# Mutating an antibody against a RimJ/RimL acetyltransferase

The target is a RimJ/RimL family protein N-acetyltransferase from Thalassobacillus.

Target sequence: MFIETERLHIRTFTLQDAQLLMENKSRFFLEKKINYTKEWPSDGLLAWLPLYVESLEADNQEFGFGPWYTTVRSGTALVGDIGFKAVSFYKEQREISYSVVASKRGRGYAQEAVSALTAWAFNQHISLITAQCDRYNTPSLQVLKKCGYRLYGKEGTILLFKKERNRHE

Starting antibody Fv, numbered sequentially along each chain: VH: EVQLQQSGAELVKPGSSVKISCKTSGDTFRYRALNWVKQSHGKSLEWIGNILPFFDKSRYNQKFKGKATLTVDKSSSTAYIQLNSLTSEDSAVYYCARPGSGPDPFRKYYFGYWGQGTTLTVSS VL: DIVMTQSPASLSASVGDTVTITCRASEFIRKYLTWYQQKQGGSPQLLVYAASKLADAVPSRFSGSGSGTQFSLKINRLQPEDFGTYYCQHLKNYRIAFGGGTKLEIK

All structures and outcomes here come from computer prediction, not from experiment.

## The target's strands and neighbouring loop

Q: What does heavy Tyr31Asp, in CDR-H1, do to the starting design, our first incumbent?

A: Predicted affinity is far lower. Heavy Tyr31 lies against target Leu128, Tyr152 and Lys162, hydrogen-bonds to Lys162 and Glu164, and makes a backbone hydrogen bond to Gln93. Aspartate yields no reliable pose. It is probably too short to cover this patch, and its charge may repel target Glu164.

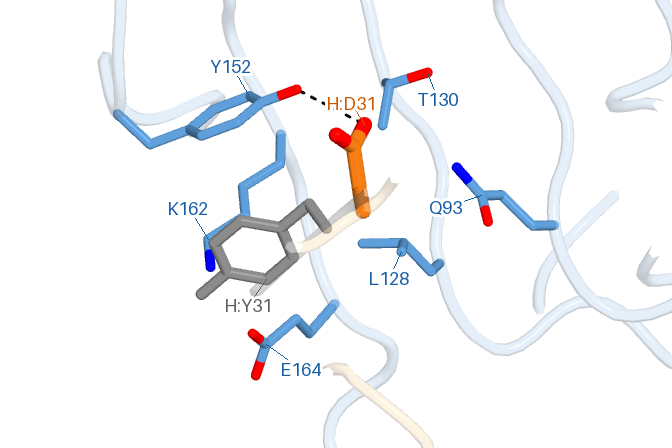
Heavy Tyr31Asp near target Gln93, Leu128, Tyr152 and Lys162, with the old side chain gray, the new one orange and target residues blue. Here and below, any dashes link polar atoms that lie close in one sampled model; the text goes by what most predictions agree on, which may be fewer bonds.

Q: How does heavy Thr28Ser/light Tyr94Arg, in CDR-H1 and CDR-L3, compare?

A: Predicted affinity is about the same, so the incumbent stays. Heavy Thr28 rests on target Tyr152, and light Tyr94 on target Phe89 and Lys91. Their replacements only graze those partners, suggesting that neither contact carries much weight.

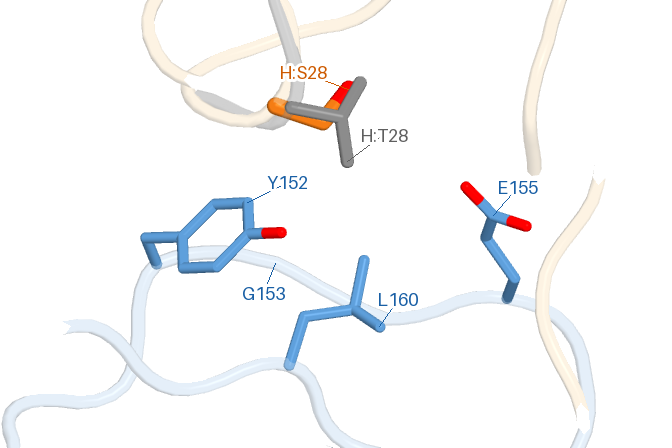
Heavy Thr28Ser beside target Tyr152, Glu155 and Leu160.

Q: What about heavy Phe106Tyr/light Tyr94Ile, in CDR-H3 and CDR-L3?

A: The pair leaves predicted affinity essentially unchanged and is not kept. Heavy Tyr106 meets the target's helical Leu51 as phenylalanine does, so a hydroxyl seems tolerated. Light Ile94 keeps target Phe89 but loses Lys91, and light Leu91 slips off Phe89.

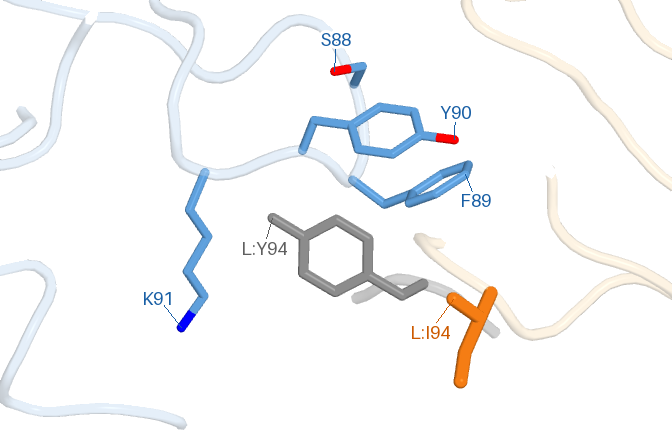
Light Tyr94Ile beside target Phe89, Tyr90 and Lys91.

Q: What happens with heavy Ser101Gly in CDR-H3?

A: Predicted affinity is lower. The serine sits against target Glu155 and hydrogen-bonds to it, whereas glycine only brushes Glu155 and Gln132. A small hydroxyl suits a carboxylate, and removing it may also loosen the loop.

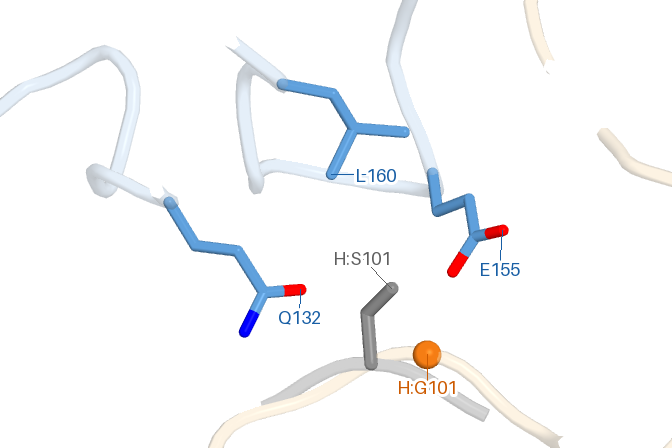
Heavy Ser101Gly near target Gln132, Glu155 and Leu160.

Q: How does heavy Tyr31Asn/Arg59Tyr, in CDR-H1 and CDR-H2, fare?

A: This design has far lower predicted affinity. No dependable pose emerges to replace the contacts of heavy Tyr31, or those of heavy Arg59 with target Phe89 and Tyr90. Asparagine, like aspartate, lacks the ring, which could be explanation enough, but the second mutation may contribute.

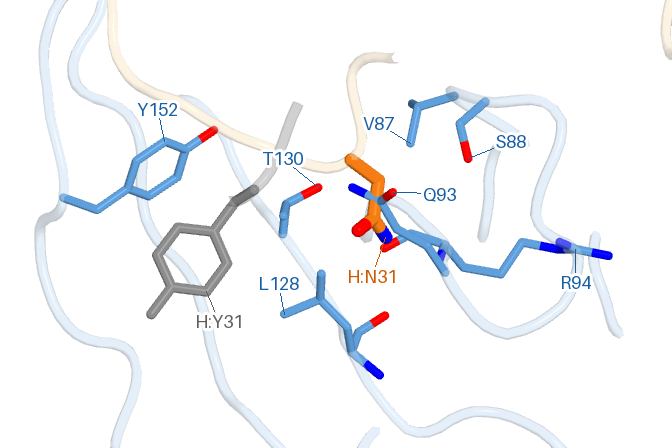
Heavy Tyr31Asn, laid onto the earlier design's pose, near target Gln93, Leu128 and Tyr152.

Q: What follows from heavy Phe54Leu/light Arg30Tyr, in CDR-H2 and CDR-L1?

A: Predicted affinity ends up much lower. Heavy Phe54 leans on target Leu128 and Glu164, while light Arg30 forms salt bridges with the target helix at Glu54 and Glu57. The variant cannot be placed confidently. Either the smaller hydrophobic surface or the missing charge could be responsible.

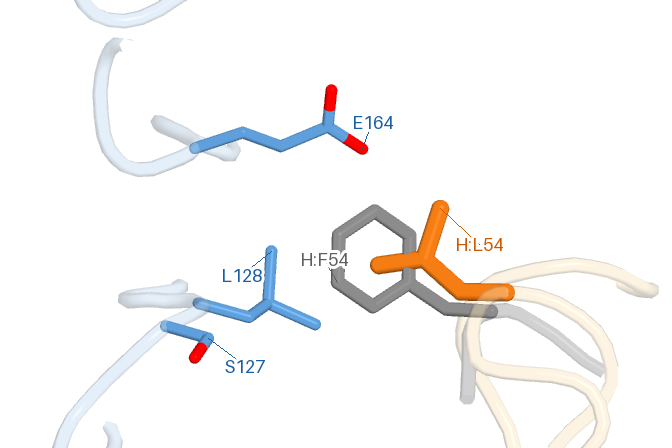
Heavy Phe54Leu beside target Ser127, Leu128 and Glu164.

## CDR-H3 and the light chain

Q: What is the effect of heavy Gly102Tyr/Lys108Pro, both in CDR-H3?

A: Predicted affinity is higher, and this design becomes the incumbent. Heavy Gly102 offers only a backbone hydrogen bond to target Gln132. Tyrosine spreads over target Glu95, Gln132, Ile158 and Leu160, hydrogen-bonds to Glu95 and makes a backbone bond to Glu155.

Heavy Pro108 trades lysine's packing and backbone-directed hydrogen bond at target Ala86 for nonpolar contact with Val87, and may stiffen the loop. Elsewhere, heavy Phe55 reaches target Leu128, and light Lys92 and Tyr94 bond to target Ser55 and the Lys91 backbone, respectively. The credit cannot be divided between the mutations.

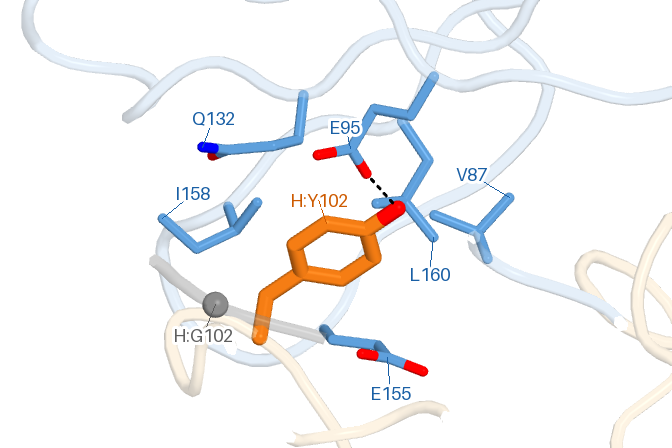
Heavy Gly102Tyr among target Glu95, Gln132, Ile158 and Leu160.

Q: How does heavy Tyr109Leu/light Leu91Lys, in CDR-H3 and CDR-L3, compare?

A: The result is lower predicted affinity. Heavy position 109 swaps a faint touch on target Ala86 for one on Leu51. Light Lys91 still meets target Phe89, but light Tyr94 loses its bond to the target's Lys91 backbone. A charge may be unwelcome in this hydrophobic spot, or the lost tyrosine may support CDR-H3.

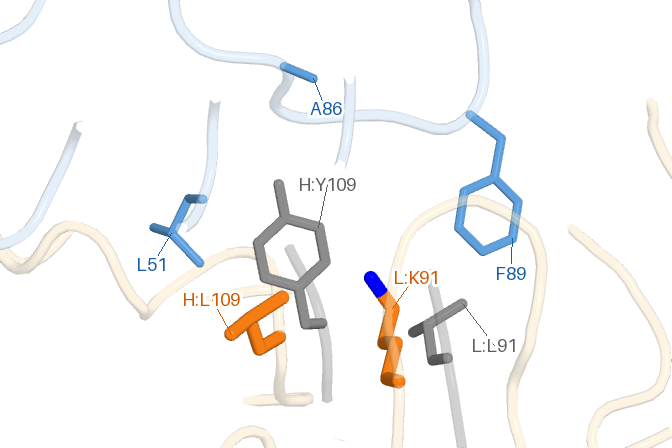
Light Leu91Lys and heavy Tyr109Leu near target Leu51, Ala86 and Phe89.

Q: What does heavy Tyr31Leu/light Tyr94Glu do?

A: Predicted affinity is far lower. Of tyrosine's partners, heavy Leu31 keeps only target Tyr152. Light Glu94 hardly reaches target Phe89 and gives up the bonds to the target's Phe89 and Lys91 backbone. Heavy Asn50 and Arg59 also lose backbone bonds to target Tyr90. Since light position 94 tolerates other changes in earlier designs, the missing heavy Tyr31 is the likelier cause, though glutamate may add to it.

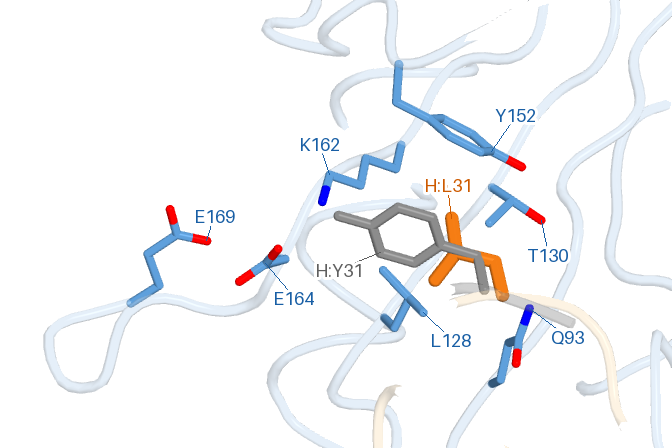
Heavy Tyr31Leu near target Gln93, Leu128, Tyr152 and Lys162.

## The heavy chain around target Glu155, Leu160 and Tyr90

Q: What happens with heavy Thr28Ser/Arg32Pro in CDR-H1?

A: Predicted affinity is lower. Heavy Arg32 forms a salt bridge with target Glu155, while proline has no lasting contact. Heavy Ser28 settles on Glu155, where threonine only skims target Tyr152 and Leu160. The pose shifts, breaking bonds from heavy Tyr31 to target Gln93 and from heavy Asn50 to target Tyr90. Proline may distort the backbone beside heavy Tyr31.

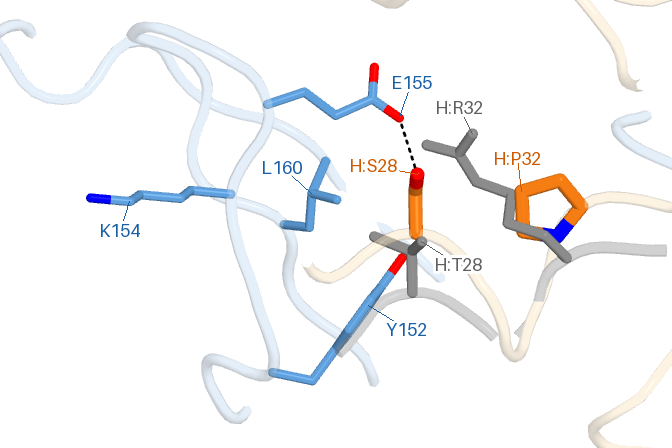
Heavy Thr28Ser/Arg32Pro near target Tyr152, Glu155 and Leu160.

Q: And with heavy Arg32Leu/Tyr102Gly?

A: Predicted affinity holds about level, and the incumbent remains. Heavy Leu32 scarcely meets target Glu155, and heavy Gly102 gives up the ring's contacts for its original backbone bond to target Gln132. Heavy Val2 and Ser101 close in on Glu155. Either the salt bridge and ring are both dispensable, or the two mutations offset each other.

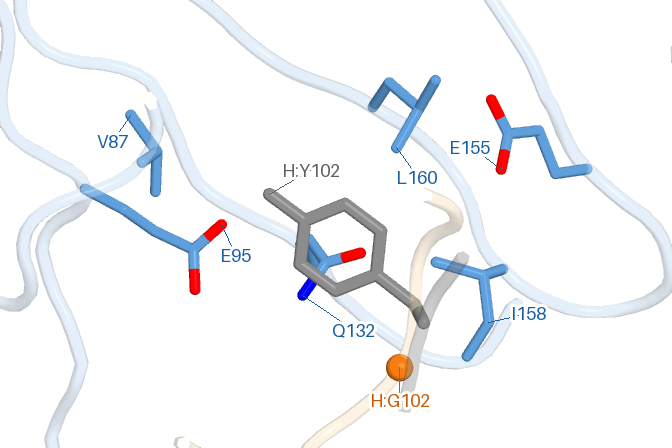
Heavy Tyr102Gly near target Glu95, Gln132, Ile158 and Leu160.

Q: Where does heavy Thr28Pro/Tyr102Phe lead?

A: It leads to far lower predicted affinity, with no trustworthy pose. Heavy Thr28 has little contact to lose, but proline could bend CDR-H1. Phenylalanine keeps the bulk of heavy Tyr102 without the hydroxyl for target Glu95. Glycine lacks that hydroxyl too, so the lost bond alone is an unlikely explanation.

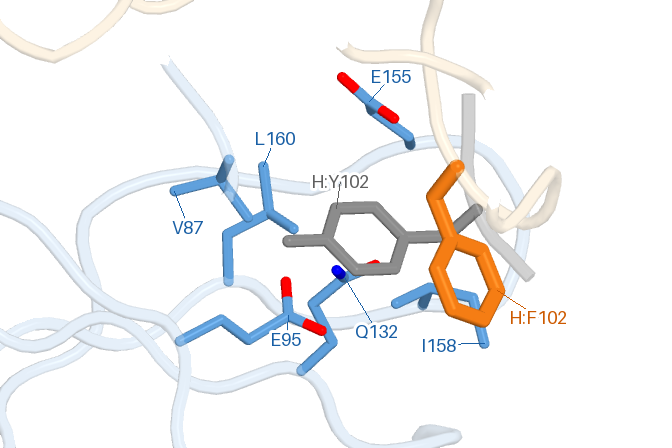
Heavy Tyr102Phe near target Glu95, Gln132, Ile158 and Leu160.

Q: What does heavy Arg32Phe do on its own?

A: Predicted affinity is higher, making this the new incumbent. The salt bridge to target Glu155 gives way to glancing contacts with Tyr152, Glu155 and Leu160. Heavy Thr28 now rests on Glu155, while light Tyr94 loses its bond to the target's Lys91 backbone. Such slight contacts do not fully explain the gain, but a ring may suit this partly hydrophobic surface better than a charge.

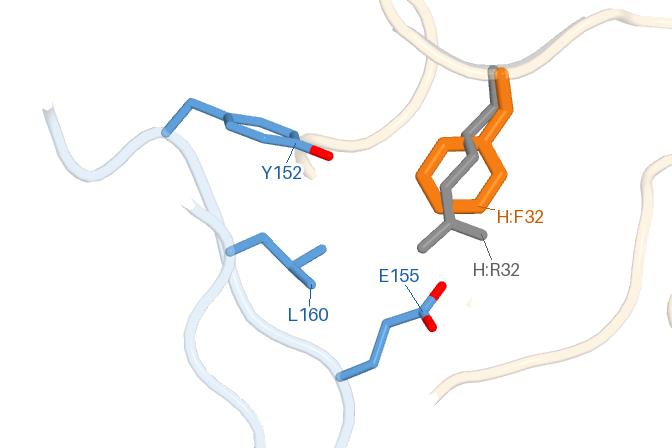
Heavy Arg32Phe beside target Tyr152, Glu155 and Leu160.

Q: Does heavy Ser58Thr, in CDR-H2, change anything?

A: Predicted affinity is much the same, and the mutation is not adopted. Both side chains only skirt target Tyr90, so the extra methyl apparently finds little to fill. Heavy Phe55 loses its contact with Tyr90.

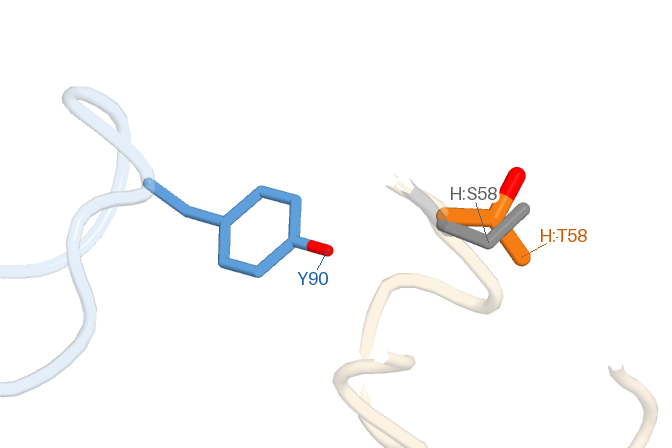
Heavy Ser58Thr beside target Tyr90.

Q: How does heavy Tyr102Gly/Gly112Thr, in CDR-H3, fare?

A: The design has higher predicted affinity and takes over as incumbent. Heavy Gly102 again replaces the ring's contacts with a backbone bond to target Gln132. Heavy Phe32 now sits against target Leu160, and heavy Ser101 gains side-chain and backbone bonds to target Glu155, although a few contacts elsewhere lapse.

Removing the tyrosine may make room for these neighbours. Heavy position 112 has no steady target contact before or after, so any effect of threonine is probably on loop shape. Neither mutation is tested alone.

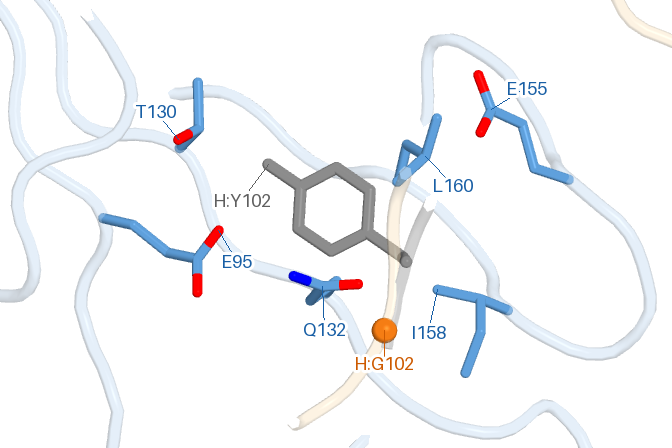
Heavy Tyr102Gly near target Gln132, Glu155 and Leu160.

Q: What does heavy Ser58Thr do in this background?

A: There is no clear change in predicted affinity, so serine stays. Either residue remains at the fringe of target Tyr90. Light Tyr94 regains a bond to the target's Phe89 backbone, without evident benefit.

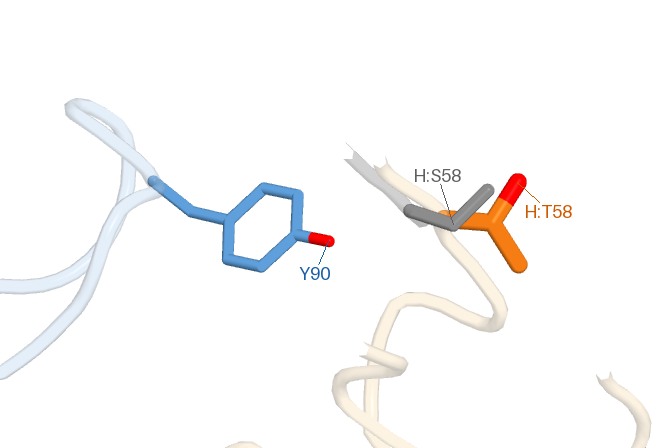
Heavy Ser58Thr next to target Tyr90.

Q: What comes of heavy Arg107Tyr/Tyr113Glu in CDR-H3?

A: Predicted affinity is far lower. Heavy Arg107 forms a salt bridge with target Glu95, and heavy Tyr113 lies against and hydrogen-bonds to target Glu155. Neither replacement holds a contact. Heavy Val2 and Thr28 also leave Glu155, and heavy Trp47 leaves target Phe89, despite new contacts from heavy Leu52 and Phe106. Removing a positive charge and adding a negative one probably suits these target glutamates poorly.

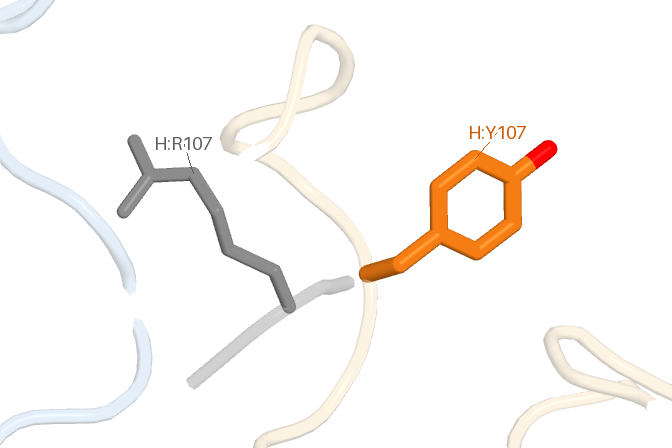
Heavy Arg107Tyr, with the old binder laid onto the new pose and no target residue close enough to draw.

## The whole interface

The best design carries heavy Arg32Phe/Lys108Pro/Gly112Thr. Its modelled interface is confident, and its predicted affinity is far higher than that of the start.

Final sequence: VH: EVQLQQSGAELVKPGSSVKISCKTSGDTFRYFALNWVKQSHGKSLEWIGNILPFFDKSRYNQKFKGKATLTVDKSSSTAYIQLNSLTSEDSAVYYCARPGSGPDPFRPYYFTYWGQGTTLTVSS VL: DIVMTQSPASLSASVGDTVTITCRASEFIRKYLTWYQQKQGGSPQLLVYAASKLADAVPSRFSGSGSGTQFSLKINRLQPEDFGTYYCQHLKNYRIAFGGGTKLEIK

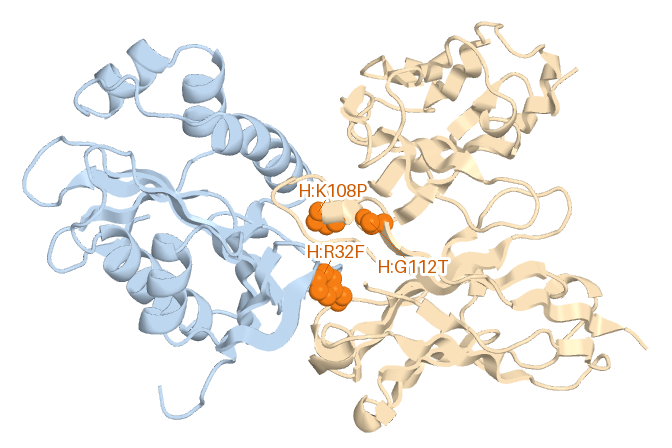
The final complex, with the target pale blue, the binder pale orange and side chains that differ from the start as orange spheres.

On the target's strands, the predictions favor aromatic side chains: heavy Tyr31 over target Leu128, Tyr152 and Lys162, and heavy Phe32 against target Leu160. Target Glu155 is best met by hydrogen-bond donors and positive charge, from heavy Ser101, Tyr113 and Arg98, while heavy Arg107 pairs with target Glu95. Glycine suffices at heavy position 102.

The target's loop takes mostly hydrophobic partners. Heavy Pro108 meets target Val87, heavy Trp47 and light Leu91 meet target Phe89, and heavy Asn50, Lys57 and Arg59 add hydrogen bonds around target Tyr90. On the target's helix, an aromatic at heavy 106 covers Leu51, and light Arg30 pairs with Glu54.

The predictions argue against replacing heavy Tyr31 with smaller residues or removing the hydroxyl of heavy Ser101. With less certainty, since these mutations come in pairs, they also disfavor proline in CDR-H1, acidic residues facing the target's glutamates, a charge at light position 91, and the loss of heavy Phe54, heavy Arg107 or light Arg30.